# Swapping residues in an antibody against a Bacteroidota carrier domain-containing protein

The target was a carrier domain-containing protein from Bacteroidota, possibly a single domain of it.

Target sequence: METETVTEKSLRRNLYRVLRKTGVTRDNICLTASFYEDLNFDNIDWTIFIHYLERIFNIRIKDEELNSFSNVNDTLLYLRGELVYSSN

Starting antibody Fv, with the heavy and light chains each numbered sequentially: VH: QVQLVQSGAEVKKPGASVKVSCKASGYTFTRAAINWVRQATGQGLEWMGWMIPLLGRTGYAQKFQGRVTMTRNTSISTAYMELSSLRSEDTAVYYCARLDRRRSGRNITTLDVWGQGTTVTVSS VL: QSVLTQPPSVSAAPGQKVTISCSGSSSNIGVNKFYWYQQLPGTAPKLLIYSNNKRPSGIPDRFSGSKSGTSATLGITGLQTGDEADYYCGTFFLPRSLHVVFGGGTKLTVL

Folding the sequences together gives this model.
């Protein structure tokens, strides 16, 4: 079993910070948490989350990509693909 | 009681701009979104865009992109919609409406409280 | 233009029942919840039905809503002359979007 890299730990840490900015309590955050079932996101929560995600990671997420984000891990995998080795 | 109170009627010439205000009371202004919707005489509702007061972030209908600006002042719980380069086709009643955030149980998002409307007349 | 189609008008006599349809043209619409708004003459729209079939406080139970696939229906029983109004359906354009879509509206005439 491979351990998480330093870059991957940094992505996960920053993603958790974004989740906390939307009002999710630290105790509710884990990689398997679904946005709608476990975190109880509504469309306003979702819009706030995407705003902070784009701002903190300095990225632009296309609308068609948003449907692939079912849980926290899906989002982390997306960020890995966009920014895994980017220096910001 | 939740209430949205809009600024008074405006008469403008073509080419001018109009800025309509929408003052919110009875709820935490930064917890919801504000939408702007217009309606020409005898016509249906036309959605113009959304604005999230917490962020100042907006999304505009394509038809208005480049002519509309939606802003707010959170210290006075007031949203604004400014429409530039006015034409006679912009003559309408302009409504603000609250996009409600979460109710008990599963999330529920809908335009639940509407302002009284602001008539904007564009005439030469 | 609108992706939600409503009949332009419906009519019925006092005491009767009517239904107003709202048909979506895209599968994205079918995963969203539908809303209905009543607009009495000269007034702002008022939320009538939310989340497909739920009524806000103060809306009588003779107003009902339902959803089937990409379509929604507003039902009104025991029609009153005060129900004469324009009725709009609404939903979100995409899941997780704040982009609102309205139907074209239906004018209800009571007799």
């Amino acid at each position: 079993m491979e351990t998480e890299t330093v870059t991957e730990k940094s992505l996960r840490r920053n993603l958790y910070r974004v989740l906390r900015k939307t009002g999710v309590t630290r105790d509710n955050i884990c990689l398997t948490a679904s946005f709608y079932e476990d975190l109880n996101f509504d469309n306003i929560d979702w819009t706030i989350f995407i705003h902070y995600l784009e701002r903190i990671f300095n990225i632009r997420i296309k609308d068609e990509e948003l449907n692939s984000f079912s849980n926290v891990n899906d989002t982390l995998l997306y960020l890995r693909g966009e920014l895994v080795y980017s220096s910001n | 009681q939740v209430q949205l109170v809009q600024s008074g009627a405006e008469v403008k010439k073509p080419g001018a701009s109009v800025k309509v205000s929408c003052k919110a009371s009875g709820y935490t202004f930064t917890r919801a979104a504000i939408n702007w919707v217009r309606q020409a005489t005898g016509q249906g509702l036309e959605w113009m865009g959304w604005m999230i007061p917490l962020l100042g972030r907006t999304g505009y209908a394509q038809k208005f992109q480049g002519r509309v600006t939606m802003t707010r002042n959170t210290s006075i719980s007031t949203a604004y919609m400014e429409l530039s380069s006015l034409r006679s086709e912009d003559t309408a009643v302009y409504y603000c409406a609250r996009l409600d955030r979460r109710r008990s149980g599963r999330n529920i998002t809908t335009l639940d409280v509407w302002g009284q409307g602001t008539t904007v007349t564009v005439s030469s | 233009q609108s992706v939600l189609t409503q009949p332009p008008s419906v009519s019925a006599a006092p005491g009767q029942k009517v239904t107003i349809s709202c048909s979506g043209s895209s599968s994205n619409i079918g995963v969203n919840k539908f809303y209905w708004y009543q607009q009495l003459p000269g007034t702002a729209p008022k939320l009538l039905i939310y989340s497909n079939n739920k009524r806000p406080s103060g809306i009588p139970d003779r107003f009902s809503g339902s959803k089937s696939g990409t379509s929604a229906t507003l039902g009104i029983t025991g029609l009153q002359t005060g129900d004469e109004a324009d009725y709009y359906c609404g939903t979100f354009f995409l899941p997780r979007s704040l982009h609102v879509v309205f139907g074209g509206g239906t004018k209800l005439t009571v007799l």

Every structure and outcome here was computed, so each comparison reflects a model's prediction of binding and none is a measurement.

## Light arginine 96 to methionine, light leucine 98 to histidine

This variant ranked far worse than the starting design, the first reference. Light Arg96 had rested against target Tyr36 and Trp46 and hydrogen-bonded to the Phe69 backbone, while light Leu98 covered target Asn43, Ile44 and Thr47. The variant could not be placed reliably. Methionine cannot donate that hydrogen bond and histidine is more polar than leucine, so either swap may have hurt.

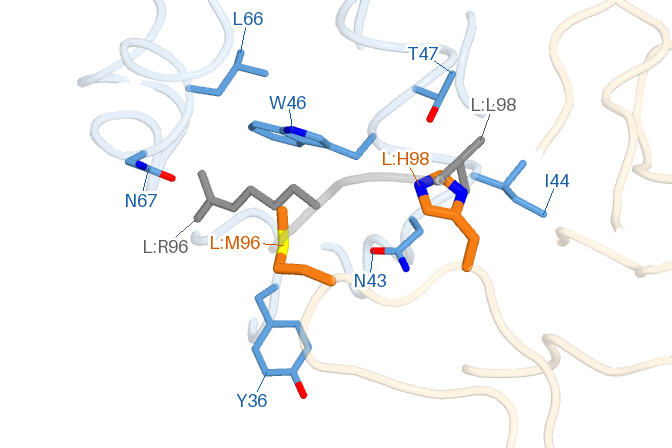
Light arginine 96 to methionine and leucine 98 to histidine near target Tyr36, Ile44 and Trp46, with old side chains gray, new ones orange and target residues blue. These views use one predicted model apiece and draw its polar contacts as dashes; the discussion ignores those that don't recur across predictions.

## Heavy alanine 32 to leucine, heavy aspartate 100 to methionine

Computed binding went down sharply. Both original residues only grazed target Ile44, yet the variant had no dependable binding position. Such faint contacts do not explain the loss, though the larger side chains may have disturbed their loops.

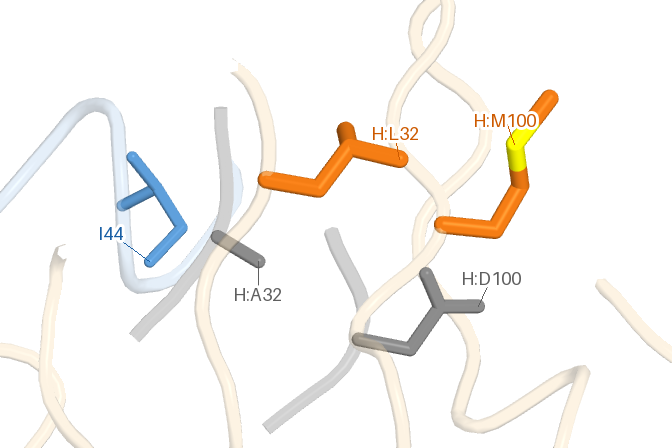
Heavy alanine 32 to leucine and aspartate 100 to methionine beside target Ile44.

## Heavy leucine 54 to isoleucine, light proline 95 to threonine

The pair brought a large predicted loss. Heavy Leu54 had brushed target Ile48, and light Pro95 had brushed target Asn67. No convincing complex emerged afterward. Both replacements branch close to the backbone, so altered loop shape is one possible cause.

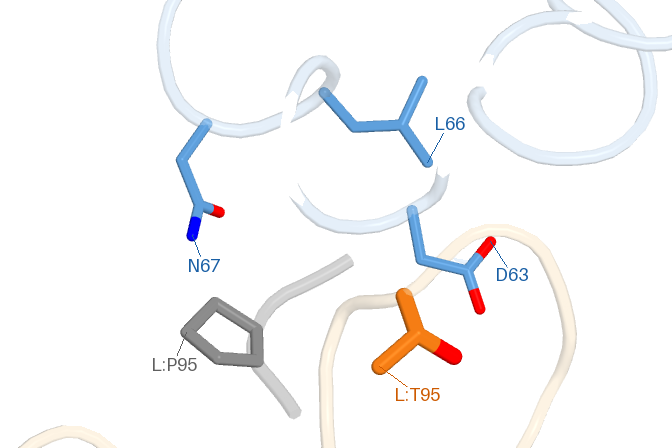
Light proline 95 to threonine, overlaid on the reference pose near target Leu66 and Asn67.

## Heavy leucine 99 to glutamate, heavy arginine 101 to glutamate

Predicted affinity fell steeply with the two glutamates. Both original residues had leaned on target Ile44, and heavy Arg101 also formed a salt bridge with target Asp45. The variant's placement was uncertain. Negative charges probably suited neither the oily isoleucine nor the target aspartates around it.

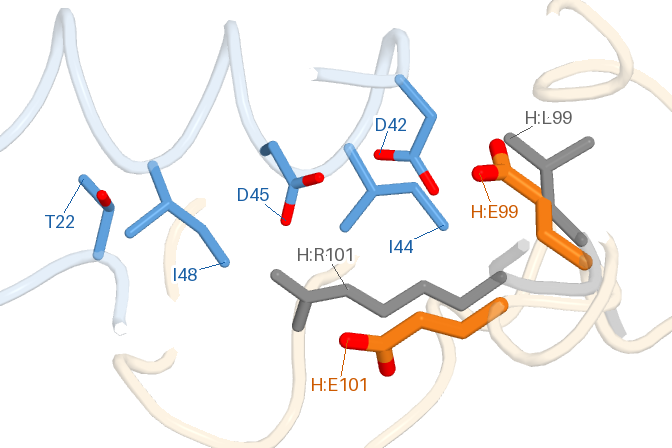
Heavy leucine 99 and arginine 101 to glutamate, overlaid on the reference pose near target Asp42, Ile44 and Asp45.

## Heavy aspartate 100 to lysine, light arginine 96 to threonine

This variant was expected to be a weaker binder, and its bound arrangement was unclear. Heavy Asp100 had only skimmed target Ile44, whereas light Arg96 reached target Tyr36, Trp46 and Phe69. Threonine was probably too short to do the same, although the charge reversal in the heavy chain may also have mattered.

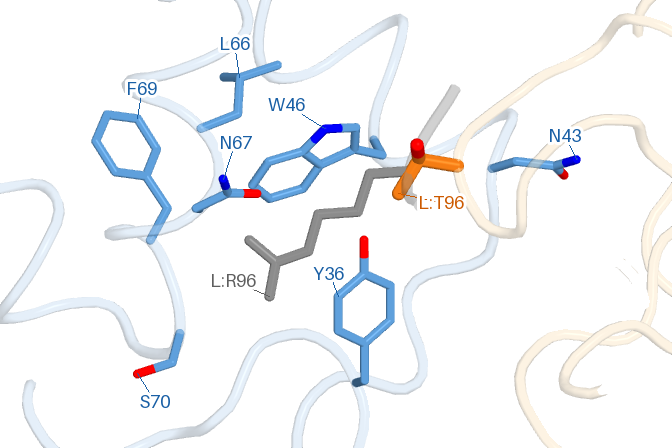
Light arginine 96 to threonine near target Tyr36, Trp46 and Phe69.

## Heavy leucine 99 to asparagine

Asparagine here ranked worse than the reference. Heavy Leu99 had made a nonpolar contact with target Ile44, and without it the model found no reliable fit. The two side chains are similar in size, which suggests that this spot favored hydrophobic character.

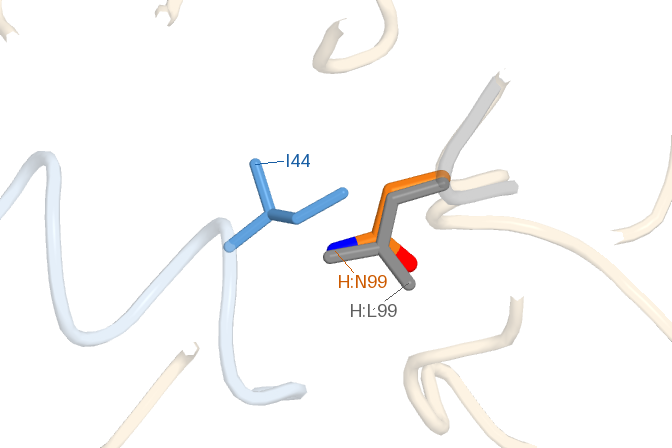
Heavy leucine 99 to asparagine, overlaid on the reference pose beside target Ile44.

## Heavy arginine 101 to serine

Computed binding went up, and the serine variant became the reference. Heavy Arg101 had contacted target Ile44 and paired with Asp45, while serine hydrogen-bonded to target Asp42.

Other residues took over the old contacts. Heavy Ala33 settled against target Ile44, and heavy Arg103 gained a salt bridge to target Asp45 and a hydrogen bond to the Thr22 backbone. The smaller side chain may have made room for this rearrangement.

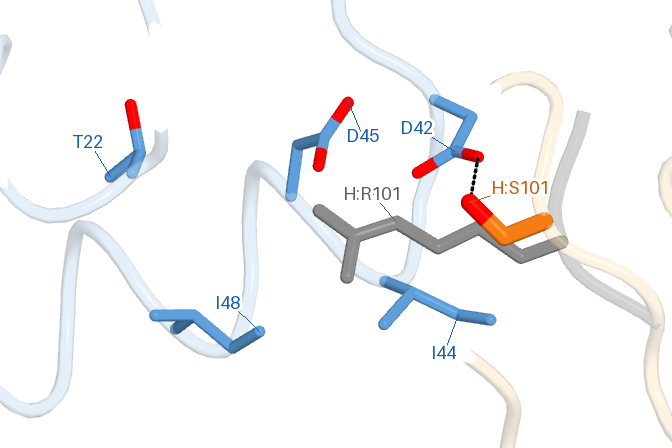
Heavy arginine 101 to serine among target Thr22, Asp42, Ile44 and Asp45.

## Heavy arginine 102 to leucine, light leucine 98 to asparagine

Against the new reference, the predicted loss was large. Heavy Arg102 had hydrogen-bonded to target Asn40 and Asp42 and formed a salt bridge with Asp45, while light Leu98 lay across target Asn43, Ile44 and Thr47. No trustworthy complex remained. One swap removed a complementary charge and the other made a nonpolar contact polar, so both are plausible causes.

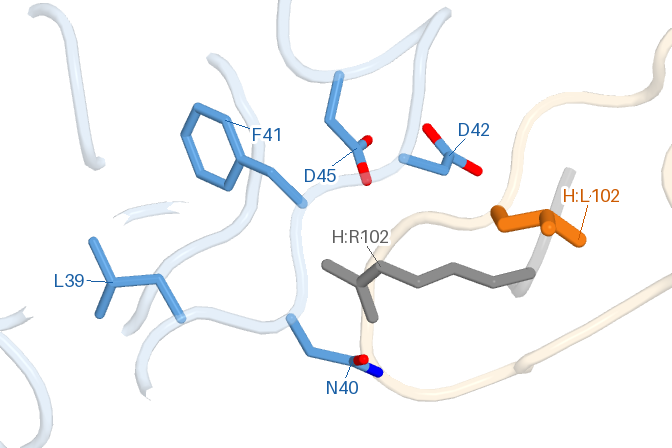
Heavy arginine 102 to leucine near target Asn40, Asp42 and Asp45.

## Heavy alanine 33 to glutamate, light leucine 94 to isoleucine

These swaps ranked far worse, with no clear binding position. Heavy Ala33 had sat against target Ile44, while light Leu94 only grazed target Asn43. A larger, charged residue beside that isoleucine seems the likelier problem, but it was not tested alone.

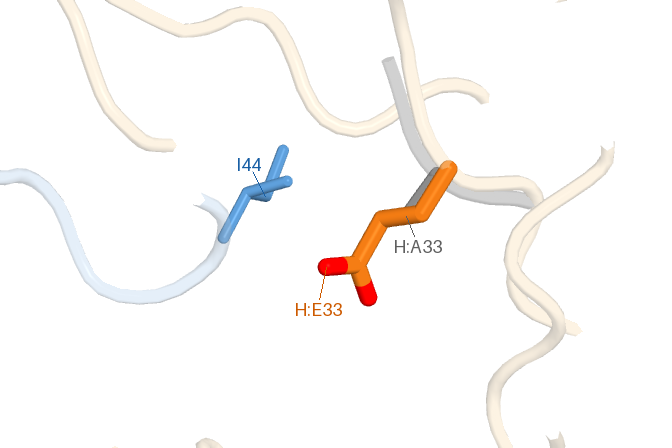
Heavy alanine 33 to glutamate, overlaid on the reference pose beside target Ile44.

## Heavy leucine 55 to arginine, light phenylalanine 92 to isoleucine

Predicted affinity fell sharply. Heavy Leu55 had nestled among target Ile48, His51 and Tyr52, and light Phe92 had scarcely reached target Asn43. The model could not settle on a placement. A long, charged arginine may have fitted poorly on that largely nonpolar helix face.

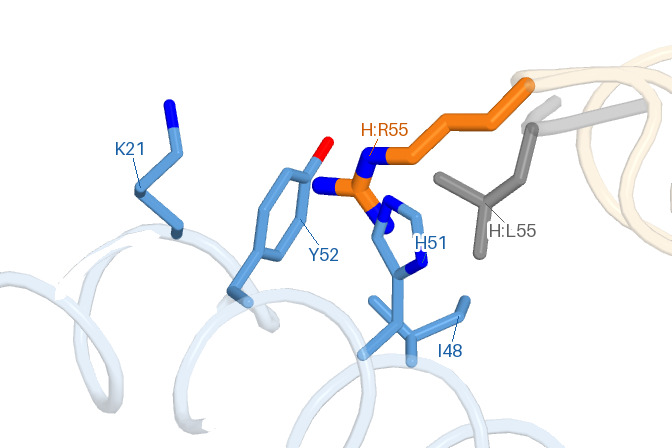
Heavy leucine 55 to arginine, overlaid on the reference pose near target Ile48, His51 and Tyr52.

## Light arginine 96 to leucine

With leucine, computed binding went down. It kept contact with target Trp46 and picked up Phe41 and Asp42, but lost Tyr36 and the hydrogen bonds to the target's Leu66 and Phe69 backbones. Light Leu98 also came off target Ile44. Nonpolar contact apparently could not replace arginine's reach and hydrogen-bonding tip.

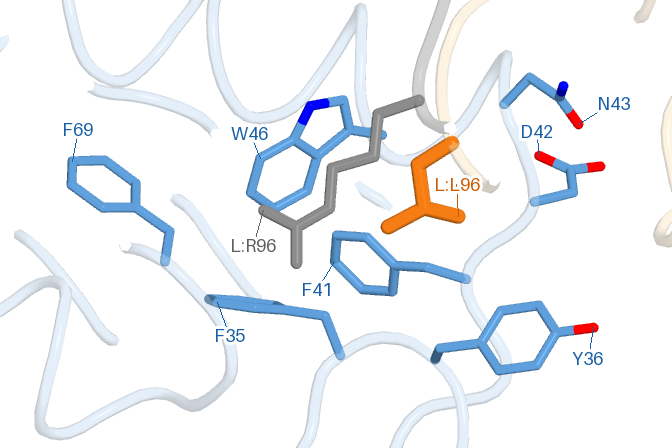
Light arginine 96 to leucine among target Tyr36, Phe41, Trp46 and Phe69.

## Heavy arginine 57 to histidine, heavy aspartate 100 to arginine

A much weaker binder was expected from this pair. Heavy Arg57 had lain against target His51, and heavy Asp100 had marginal contact with target Ile44. Without a reliable model of the new complex, shorter reach at the first position and reversed charge at the second both remained possible explanations.

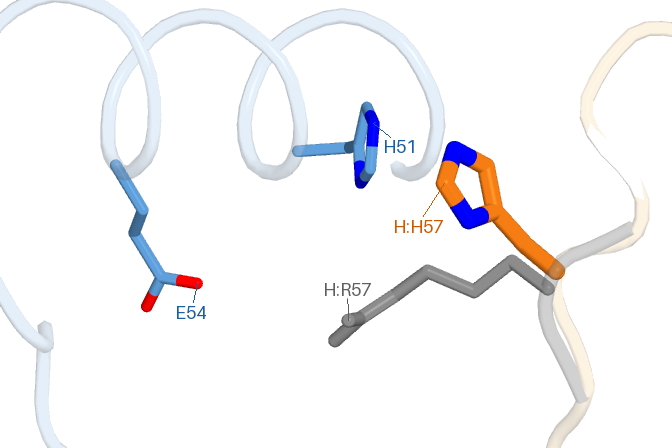
Heavy arginine 57 to histidine, overlaid on the reference pose near target His51 and Glu54.

## Heavy leucine 55 to valine, light leucine 94 to glycine

Predicted affinity rose, and both swaps entered the reference. Heavy Val55 kept target His51 and Tyr52 but gave up Ile48, while light Gly94 had no stable contact where leucine had brushed target Asn43.

Elsewhere, heavy Arg57 gained a salt bridge with target Glu54, and heavy Arg103 lost its hydrogen bond to target Thr22. Smaller side chains may have let the antibody sit differently, but neither swap can be credited alone.

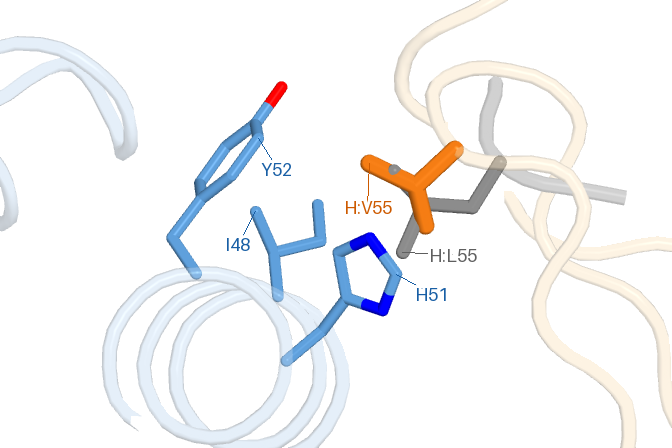
Heavy leucine 55 to valine beside target Ile48, His51 and Tyr52.

## Heavy alanine 32 to tryptophan, light arginine 96 to aspartate

The result was a large predicted loss and an unresolved binding position. Short, acidic aspartate was unlikely to reproduce light Arg96's contacts with target Tyr36, Trp46 and the Phe69 backbone. Tryptophan also added considerable bulk where heavy Ala32 had just reached target Ile44.

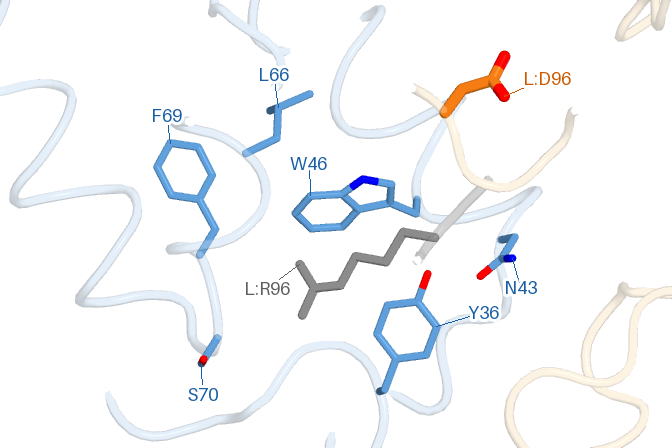
Light arginine 96 to aspartate, overlaid on the reference pose near target Tyr36, Trp46 and Phe69.

## Heavy tryptophan 50 to threonine

The threonine variant ranked worse. Heavy Trp50 had pressed against target Thr47, and its replacement made no lasting contact with the target. The broad ring probably spanned a gap that a small side chain could not.

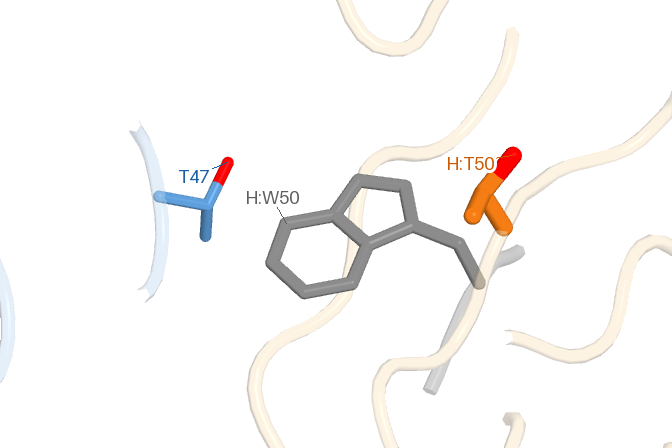
Heavy tryptophan 50 to threonine beside target Thr47.

## Light proline 95 to glutamate, light arginine 96 to phenylalanine

Predicted affinity fell. Light Phe96 still met target Tyr36 and Trp46 but lacked the hydrogen bond to the Phe69 backbone, and light Glu95 lost proline's faint contact with target Asn67. This fits a role for arginine's hydrogen bond, although the glutamate may have contributed.

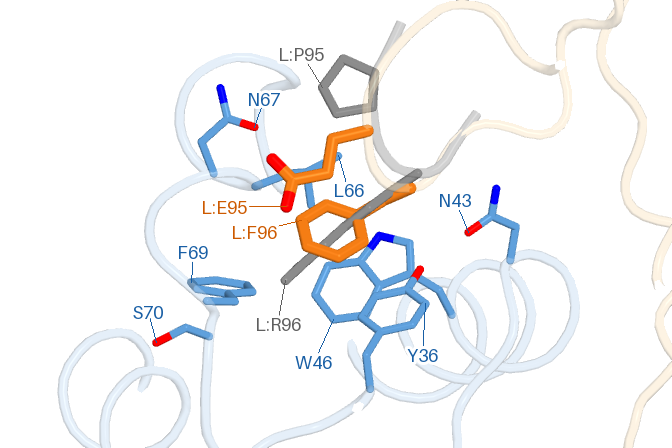
Light proline 95 to glutamate and arginine 96 to phenylalanine near target Tyr36, Trp46, Asn67 and Phe69.

## Light phenylalanine 92 to glutamine, light phenylalanine 93 to glycine

Together these gave a predicted gain, and the variant became the reference. Neither phenylalanine had been in stable contact with the target. Afterward, light Gln92 only grazed target Asn43, and light Gly93 had no persistent partner. The contacts do not explain the gain, which may have come from a change in loop shape.

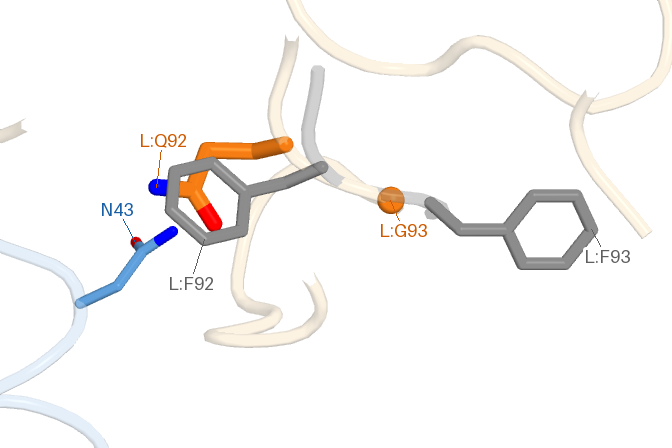
Light phenylalanine 92 to glutamine and phenylalanine 93 to glycine near target Asn43.

## Light proline 95 to serine

Computed binding was essentially unchanged, so the reference kept its proline. The backbone of light Pro95 had by now formed a hydrogen bond to target Asn43, which serine only brushed. That bond appeared dispensable in this setting.

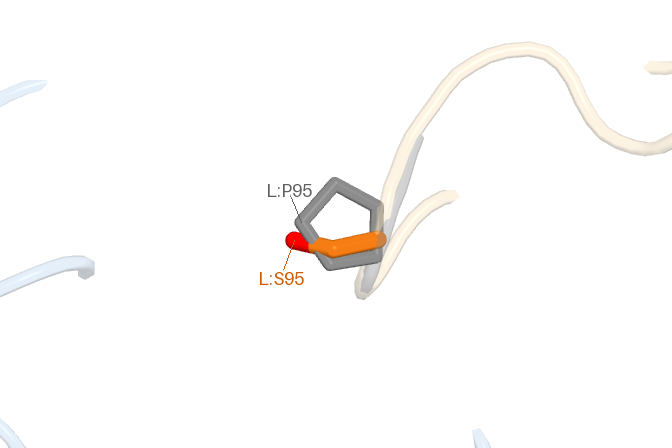
Light proline 95 to serine, with no target residue near enough to draw.

## The combined swaps

The best design carried heavy leucine 55 to valine and arginine 101 to serine, plus light phenylalanine 92 to glutamine, phenylalanine 93 to glycine and leucine 94 to glycine. It ranked far better than the start, and its interface was modelled with confidence.

Final sequence: VH: QVQLVQSGAEVKKPGASVKVSCKASGYTFTRAAINWVRQATGQGLEWMGWMIPLVGRTGYAQKFQGRVTMTRNTSISTAYMELSSLRSEDTAVYYCARLDSRRSGRNITTLDVWGQGTTVTVSS VL: QSVLTQPPSVSAAPGQKVTISCSGSSSNIGVNKFYWYQQLPGTAPKLLIYSNNKRPSGIPDRFSGSKSGTSATLGITGLQTGDEADYYCGTQGGPRSLHVVFGGGTKLTVL

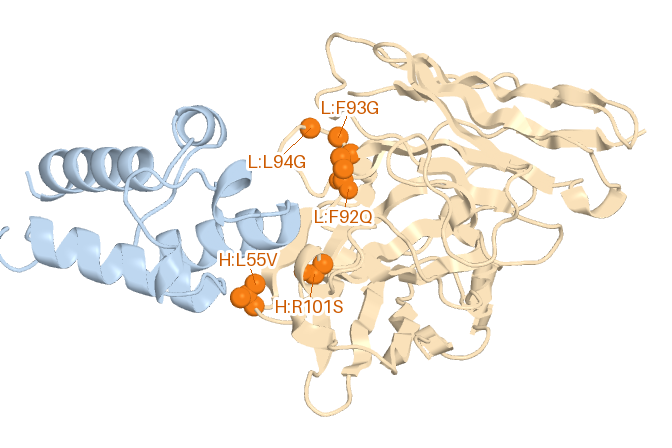
The final complex, with the target pale blue, the antibody pale orange and side chains that differ from the start as orange spheres.

## What this target wants from a binder

The predictions favored nonpolar cover along the target helix running from Ile44 to Tyr52. Small heavy Ala33, heavy Leu99 and light Leu98 surrounded target Ile44, and bulky heavy Trp50 reached target Thr47. Heavy Ile52, Leu54 and Val55 extended the cover over target Ile48, His51 and Tyr52.

Around that strip, the favored design used arginines. Heavy Arg31 and Arg103 paired with target Asp45, heavy Arg57 paired with target Glu54, and heavy Arg102 contacted target Asp42. Light Arg96 combined contact with target Tyr36 and Trp46 with a hydrogen bond to the Phe69 backbone, and every variant lacking it ranked lower. Nearby, the backbone of light Ser97 held target Asn43.

Smaller residues were favored at heavy 101 and, in paired swaps, at heavy 55 and light 92 to 94. The predictions argued against a polar residue at heavy 99, a small one at heavy 50 and replacing light Arg96. Less certainly, because those swaps came in pairs, they also discouraged new acidic residues near target Ile44 and Asp45, added bulk at heavy 32 and replacing heavy Asp100.